# Editing a minibinder against a GP-PDE domain-containing protein

The target is a GP-PDE domain-containing protein from Bacilli.

Target sequence: MTKIIAHRGYALLYPENTKVAFDAAYHEHSQGFELDVHLTKDGEVVICHDDKIDRTSNGSGFIKDYTVEELKSFDFAAKFPVNDLYRHTHAEQIMTLREYFEWLDGKNIETNIELKTNVFQYEGIEKKINSLIQEFGQQESVIVSSFNHKSILRMKQENPSLLCGFLTMYGMLEPGEYCRKYGVEYYHPYHLTIDEDTILDCQKNGVQINAWTPNDAESIKKILDLQVSRIITDEPKLALQLKKEMLLTE

Starting binder: SQEAIIEAVKKLMEDGENIEALMQIMQMLHHILFVHKGAIDDDDREFLERLYNLIQAYFSRLH

In silico complex, binder last:
């Protein structure tokens, strides 16, 4: 049964990659969250999509050039508009991955961690991520994905039993065979690139599909009908409603 | 030159209007780098990997 994963939390209505966005997705009964990580100057793993803080916060510059203490001084909701559900009553500090796992304690939530290592490699980040997963007992609840496929291979070297995914935007030919060749469990395609050959090749090779990022009803229904393993979406509430409606008509 | 090709590919990324072309380039690069079984000169492989990584970095910003 397809799991609904909140892309950067409930990012449609709440500031992405923040505690309030993850909390909102949790209360909507999302089955998991997807989040993005970078490494700070002082070696902490932090949750933010961009390698710069400019787009989402009231600060500027690269995450790698700040300590965590410095980053905590910025409001990572500063550029997000208020709406009927989100009122911006206080600043949203950047979360470390450690703080995320502490907050997650006792919640039955799967986490998809996206390694953002295509621009900056962040020496040592794979080892730090694996250590945190082990510390919080999250080995069976985490998938690590990346557009940097070499980072995924390094994750597998750190922990061969860690569940990993290869992210692509292009319509990869024979993606199941490619994933199987490297011992990777998941293929994470852009949803518009999935066709019958994609599904058959992944099935043949025991590879599961986690599609991103359908956000409208038509797209979500189409991907649900394909019975992929996960849908990563900015619209977790809509996706859950459509999934429920589909199950009732079967 | 290799650098001229790198700059040309970077130019395709500037407006966000060439995503399908970049996807097609990536299909070709994926086949050459990971599917093709023949030998590739080390300098040629290094160059193609630079292009592949450049385009993957761009796609990473979209997700």
């Amino acid at each position: 049964m397809t799991k609904i994963i909140a892309h950067r939390g409930y990012a449609l209505l709440y500031p992405e990659n923040t505690k309030v966005a993850f909390d909102a997705a949790y209360h909507e009964h999302s089955q998991g969250f997807e989040l993005d990580v970078h490494l700070t100057k002082d070696g902490e793993v932090v949750i933010c999509h961009d390698d710069k803080i400019d787009r989402t916060s009231n600060g500027s510059g690269f995450i790698k050039d700040y300590t965590v203490e410095e980053l905590k001084s910025f409001d990572f909701a500063a550029k997000f508009p208020v709406n009927d559900l989100y009122r911006h009553t206080h600043a949203e500090q950047i979360m470390t991955l450690r703080e995320y796992f502490e907050w997650l304690d006792g919640k039955n939530i799967e986490t998809n961690i996206e390694l953002k290592t295509n621009v900056f490699q962040y020496e040592g980040i794979e080892k730090k991520i694996n250590s945190l997963i082990q510390e919080f007992g999250q080995q069976e609840s985490v998938i690590v994905s990346s557009f940097n496929h070499k980072s995924i291979l390094r994750m597998k070297q750190e922990n061969p039993s860690l569940l990993c995914g290869f992210l692509t935007m292009y319509g990869m030919l024979e993606p199941g065979e490619y994933c199987r060749k490297y011992g990777v469990e998941y293929y994470h395609p852009y949803h518009l690139t999935i066709d019958e050959d994609t599904i058959l090749d992944c099935q043949k090779n025991g590879v599961q599909i986690n599609a991103w990022t359908p956000n409208d009803a038509e797209s979500i229904k189409k991907i649900l009908d394909l019975q992929v393993s996960r849908i990563i979406t900015d619209e977790p509430k809509l996706a859950l409603q459509l999934k429920k409606e589909m199950l009732l008509t079967e | 030159s290799q650098e001229a090709i790198i700059e040309a590919v970077k130019k395709l990324m500037e407006d966000g209007e060439n995503i399908e072309a970049l996807m097609q380039i990536m299909q070709m690069l994926h086949h050459i780098l990971f599917v093709h079984k023949g030998a590739i000169d080390d300098d040629d492989r290094e160059f193609l990997e630079r292009l592949y990584n450049l385009i993957q970095a761009y796609f990473s910003r979209l997700h």

All structures and binding effects here are computed predictions, with no experimental measurement behind them.

## Candidate 1: Tyr52Leu and Ala57Thr

Where Tyr52Leu and Ala57Thr are made in the binder's third helix, predicted affinity is roughly preserved. Leu52 gives up the tyrosine's hydrogen bond to target Tyr170, while Thr57 rests against target Asn118 as alanine did. Binder Ile19 also leaves target Met169, and binder Ser60 loses its side-chain bond to target Lys116. These contacts seem dispensable, and the starting design remains the running best.

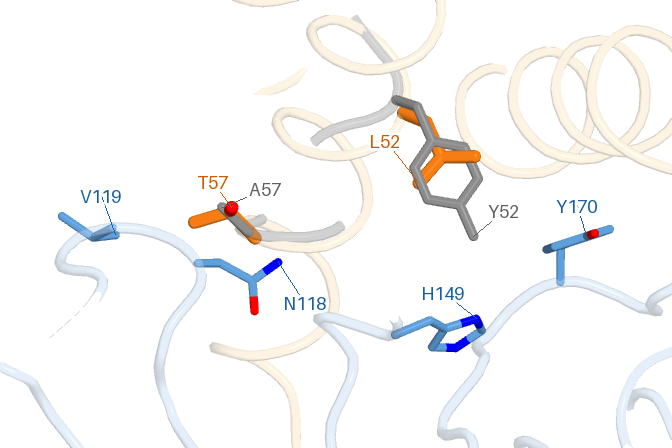
Ala57Thr and Tyr52Leu near target Asn118 and Tyr170, with old side chains gray, new ones orange and target residues blue. Throughout, dashed lines are the polar contacts of just the one model drawn; a bond that most other predictions lack is treated as absent in the text.

## Candidate 2: Phe34Tyr and Ala57Thr

For Phe34Tyr with Ala57Thr, the computed verdict is neutral. On the binder's second helix, either ring at 34 lies against target Tyr178, so the added hydroxyl appears to offer little. Thr57 again meets target Asn118, and binder Ser60 again loses its side-chain bond. Neither edit is kept.

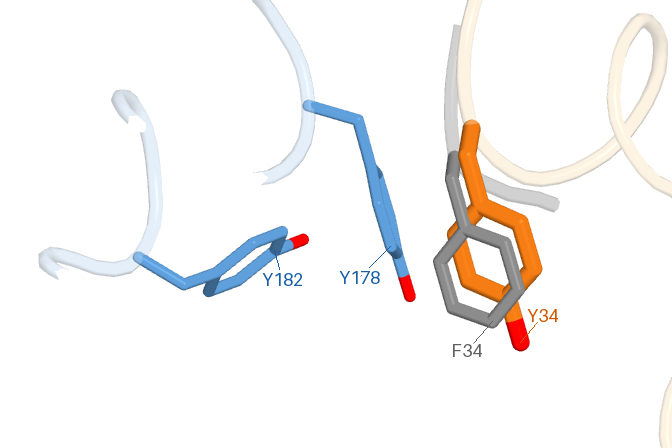
Phe34Tyr beside target Tyr178 and Tyr182.

## Candidate 3: Ala57Thr and Phe59Asp

If the binder takes Ala57Thr and Phe59Asp, it is predicted to bind far less strongly, and it has no reliable placement on the target. Phe59, on the third helix, had nestled against target Phe147 and Met169, nonpolar neighbors that would poorly accommodate a carboxylate. Since Thr57 was tolerated twice, Asp59 is the likelier cause. The pair is dropped.

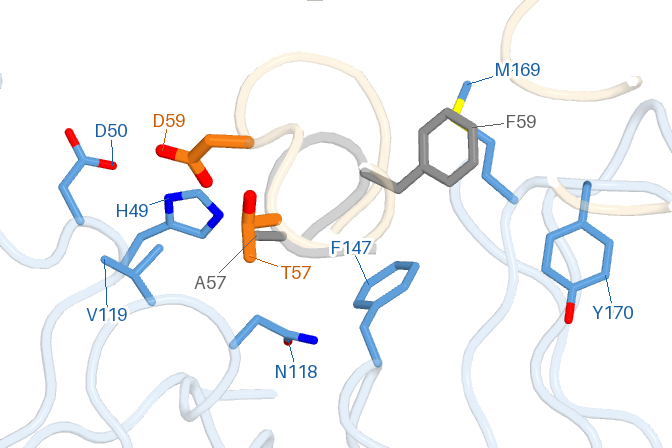
Phe59Asp and Ala57Thr laid onto the earlier design's pose, near target Phe147, Met169 and Asn118.

## Candidate 4: Ala57Gln and His63Asn

With Ala57Gln and His63Asn, predicted affinity falls. Gln57 adds a hydrogen bond to the backbone of target Asn118 and reaches target Val119. At the binder's C-terminus, Asn63 keeps its backbone bonds to target His7, Arg8 and His49, but trades a side-chain bond to His7 for one to Glu114 and loses touch with Leu167. The histidine ring may fill this pocket better, though the edits are not separated. Both are discarded.

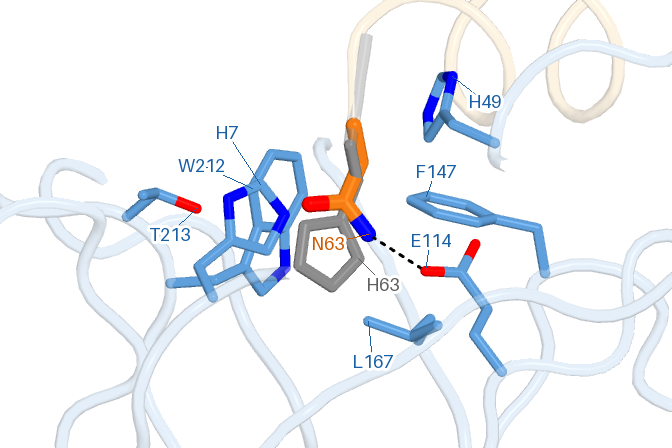
His63Asn among target His7, Glu114, Phe147, Leu167 and Trp212.

## Candidate 5: Phe59Arg

Phe59Arg comes out as a large predicted loss. The ring's contacts with target Phe147 and Met169 give way to a complex too uncertain to interpret. With both charges now faring badly here, the patch probably needs a nonpolar partner. Phe59 stays.

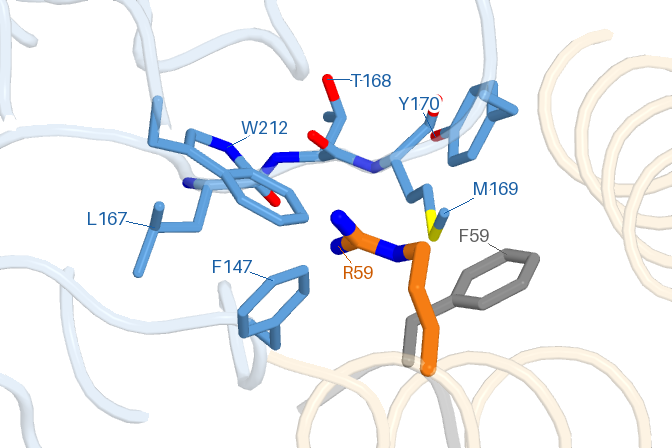
Phe59Arg laid onto the earlier design's pose, beside target Phe147 and Met169.

## Candidate 6: Gln56Phe

Given Gln56Phe, the binder is expected to hold the target much more weakly, and no dependable binding mode emerges. Gln56, on the third helix, had leaned against target Phe147 and hydrogen-bonded to its backbone. A phenyl ring cannot make that bond and may also crowd the site. The edit is set aside.

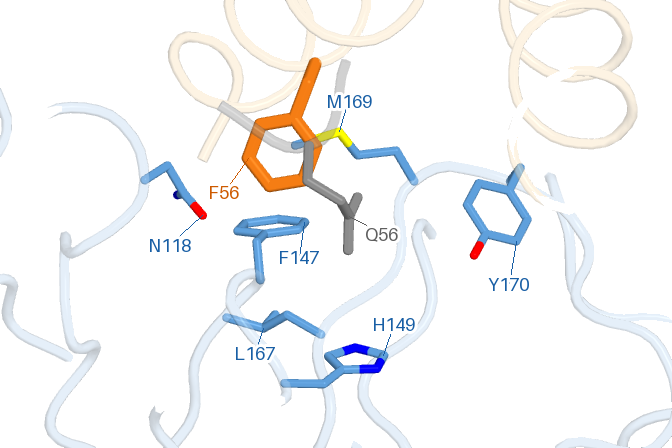
Gln56Phe near target Phe147, His149 and Leu167.

## Candidate 7: Tyr58Phe

Where Tyr58Phe is made, predicted affinity climbs. Neither ring at this third-helix position makes lasting contact with the target, so the contacts do not explain the gain. Removing the hydroxyl might suit the binder's own helix packing, but that is conjecture. This becomes the running best.

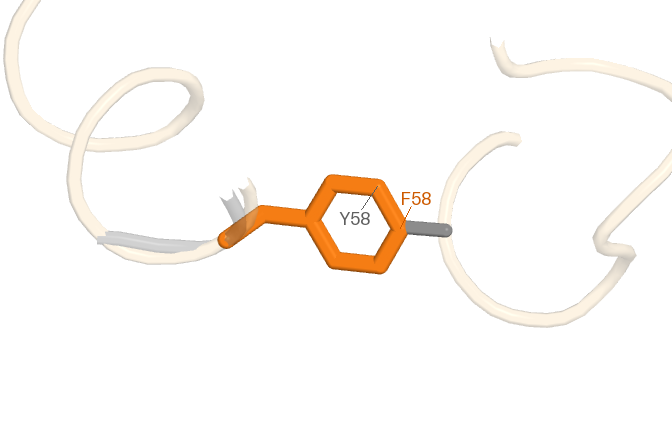
Tyr58Phe, with no target residue close enough to be drawn.

## Candidate 8: Gln56Glu and Ser60Gly

The computed verdict on Gln56Glu with Ser60Gly is a large loss. Glu56 still touches target Phe147 but loses the bond to its backbone, plausibly because a carboxylate cannot donate a hydrogen bond. One helical turn along, Gly60 keeps a backbone bond to target Lys116 and adds one to His49, but gives up serine's contact with Phe147. Binder Tyr52 also stops resting on target Tyr170. Either edit could be responsible, and neither is kept.

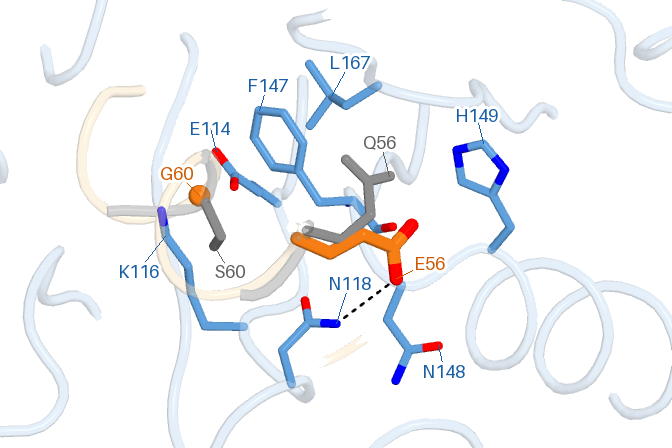
Ser60Gly and Gln56Glu near target Lys116 and Phe147.

## Candidate 9: His30Leu

If the binder is edited by His30Leu, it is predicted to bind far less strongly. His30, on the second helix, had hydrogen-bonded to target Tyr170 while touching Tyr170, Met172 and Tyr178. Leucine still meets the first two but loses both Tyr178 and the bond. The site seems to favor a flat ring with polar atoms, so His30 stays.

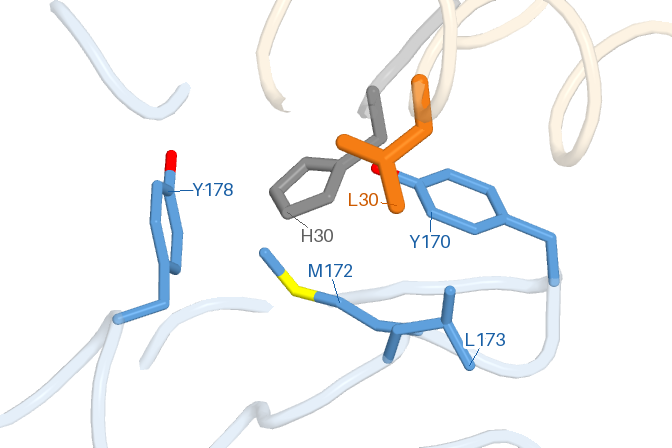
His30Leu among target Tyr170, Met172, Leu173 and Tyr178.

## Candidate 10: Met26Phe and Phe59Leu

With Met26Phe and Phe59Leu, predicted affinity drops sharply, and the binder's position becomes uncertain. Met26, on the second helix, had lain against target Tyr170, where a rigid ring may fit poorly. Leu59 is nonpolar but may cover target Phe147 and Met169 less well than phenylalanine. The two effects cannot be separated, and both edits are dropped.

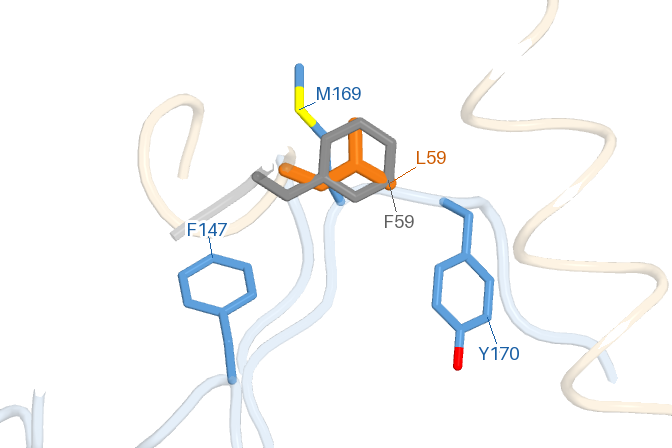
Phe59Leu laid onto the earlier design's pose, near target Phe147, Met169 and Tyr170.

## Candidate 11: Gln56Trp

Gln56Trp registers as a large predicted loss, with no trustworthy arrangement of the complex. Tryptophan does have a hydrogen-bond donor, but its bulky ring probably cannot reach the backbone of target Phe147 as the slender glutamine does. Gln56 is retained.

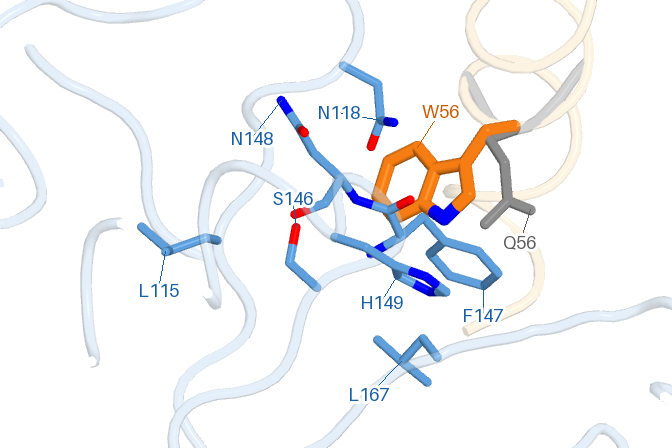
Gln56Trp laid onto the earlier design's pose, near target Ser146, Phe147 and Asn148.

## Candidate 12: Phe34Ala and Phe59Tyr

Carrying Phe34Ala and Phe59Tyr, the binder is expected to bind less strongly. Ala34 loses target Tyr178 and only grazes Lys181, while Tyr59 keeps target Phe147 and Met169. Binder His30 loses its bond to target Tyr170, and binder Lys37 comes close to the like-charged target Lys181. The disruption clusters around position 34, though the hydroxyl at 59 may contribute too. The running best is unchanged.

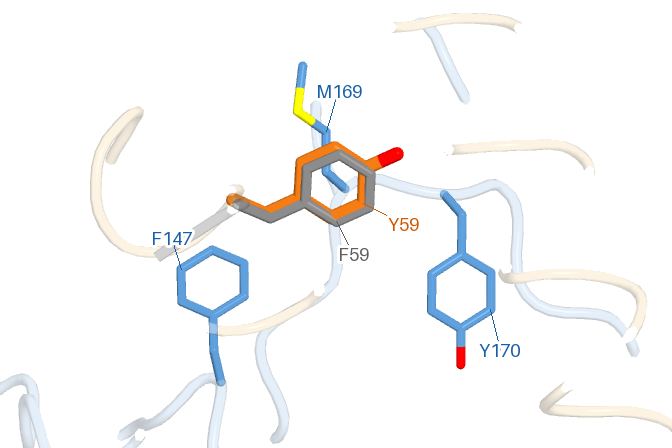
Phe59Tyr beside target Phe147, Met169 and Tyr170.

## Candidate 13: Gln27Val and Ser60Ile

Where Gln27Val and Ser60Ile are made, predicted affinity plunges, leaving no credible docked structure. Valine cannot reproduce the bond from Gln27, on the second helix, to the backbone of target Gly171. Isoleucine brings branched bulk to where serine sat beside target Lys116 and Phe147. Either change could do the damage, and both are discarded.

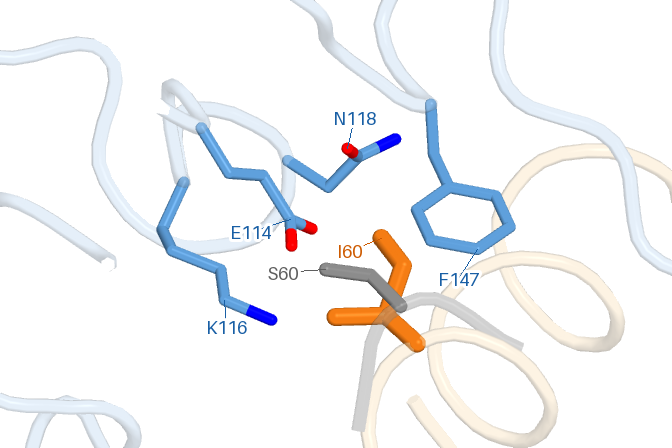
Ser60Ile near target Glu114, Lys116, Asn118 and Phe147.

## Candidate 14: Ser60Gln

For Ser60Gln alone, the computed verdict is a loss. Glutamine keeps serine's contacts, lies along target Lys116 and Asn118, and adds bonds to the backbone of Thr117 and Asn118. The contacts therefore do not explain the result, though confining a long polar side chain may cost more than those bonds return. Ser60 stays.

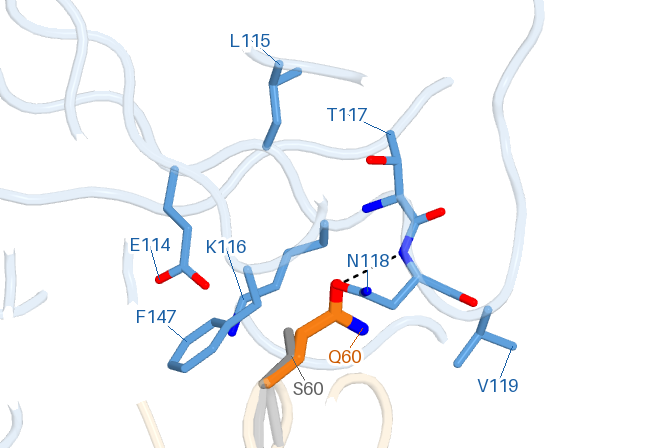
Ser60Gln beside target Lys116, Thr117, Asn118 and Phe147.

## Candidate 15: Phe59Trp

If the binder takes Phe59Trp, it is predicted to bind less strongly. The indole keeps target Phe147 and Met169 and also reaches Tyr170, so lost contact is not the explanation. Taken with the other substitutions here, this suggests a site closely matched to phenylalanine in both shape and polarity. The edit is not kept.

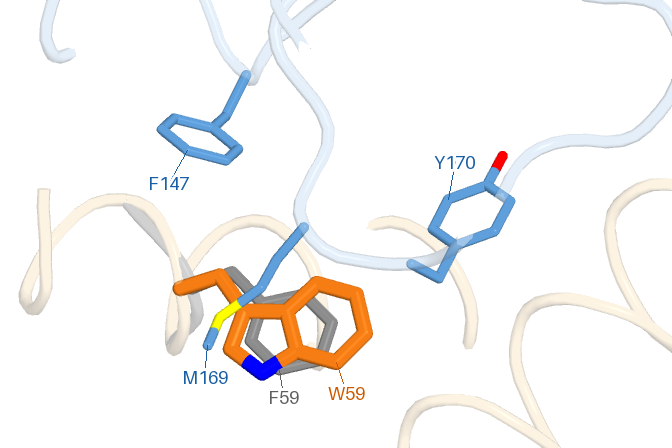
Phe59Trp against target Phe147, Met169 and Tyr170.

## Candidate 16: Tyr52Gln and Leu62Phe

With Tyr52Gln and Leu62Phe, predicted affinity rises. Gln52 merely brushes target Tyr170, losing the tyrosine's hydrogen bond. At the end of the third helix, Phe62 keeps leucine's contact with target Met169 and extends to Trp212. Binder His30 swaps its bond to target Tyr170 for one to the backbone of Leu173, and binder Phe34 picks up target Glu177. The added aromatic contact is a plausible source of the gain, but neither edit is tested alone. Both join Phe58 in the running best.

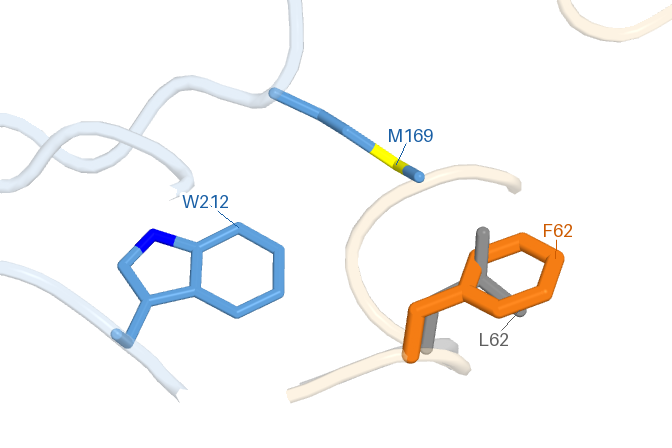
Leu62Phe beside target Met169 and Trp212.

## Candidate 17: Ile6Lys

Ile6Lys comes out about neutral in the prediction. Neither side chain at this first-helix position engages the target consistently, which probably explains the indifference. The edit is not carried forward.

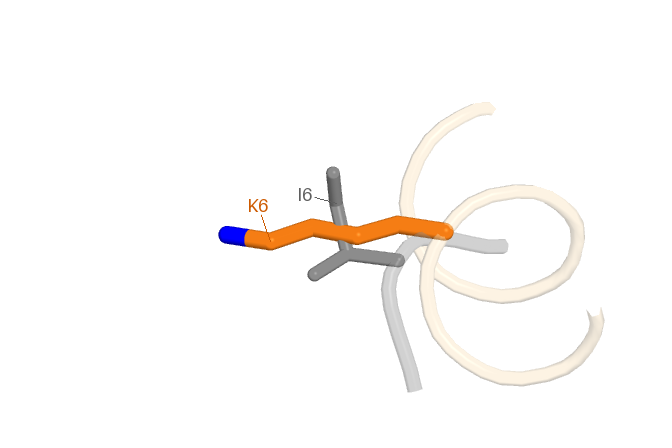
Ile6Lys, with no target residue near enough to be drawn.

## What this target wants

The best design overall is candidate 16, which carries Tyr52Gln, Tyr58Phe and Leu62Phe. It is predicted to bind far better than the start, with a confidently modelled interface.

Final binder: SQEAIIEAVKKLMEDGENIEALMQIMQMLHHILFVHKGAIDDDDREFLERLQNLIQAFFSRFH

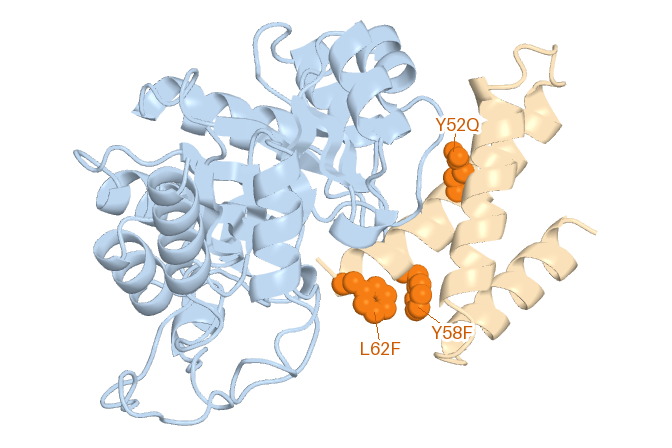
The final complex, with the target pale blue, the binder pale orange and side chains that differ from the start as orange spheres.

On the binder's third helix, the predictions favor a close fit around target Phe147 and Met169: Gln56 to bond with the target backbone, Phe59 as a plain nonpolar ring, and a small serine at 60. The best design extends this patch toward target Trp212 with Phe62, while terminal His63 bonds to target His7 and Arg8. Phenylalanine is also favored at 58, without lasting target contact.

On the second helix, they favor the polar ring of His30 among target Tyr170, Met172, Leu173 and Tyr178, and an aromatic residue at 34 against Tyr178. Met26 and Gln27 also meet the target's Tyr170 loop, although each was changed only in a pair. Binder positions 6, 52 and 57 look more forgiving.

The predictions argue against charge or a larger ring at 59, aromatic bulk at 56, leucine at 30 and a long side chain at 60. Extra contacts alone are a poor guide, since Gln60 and Trp59 each add some and still lower predicted affinity.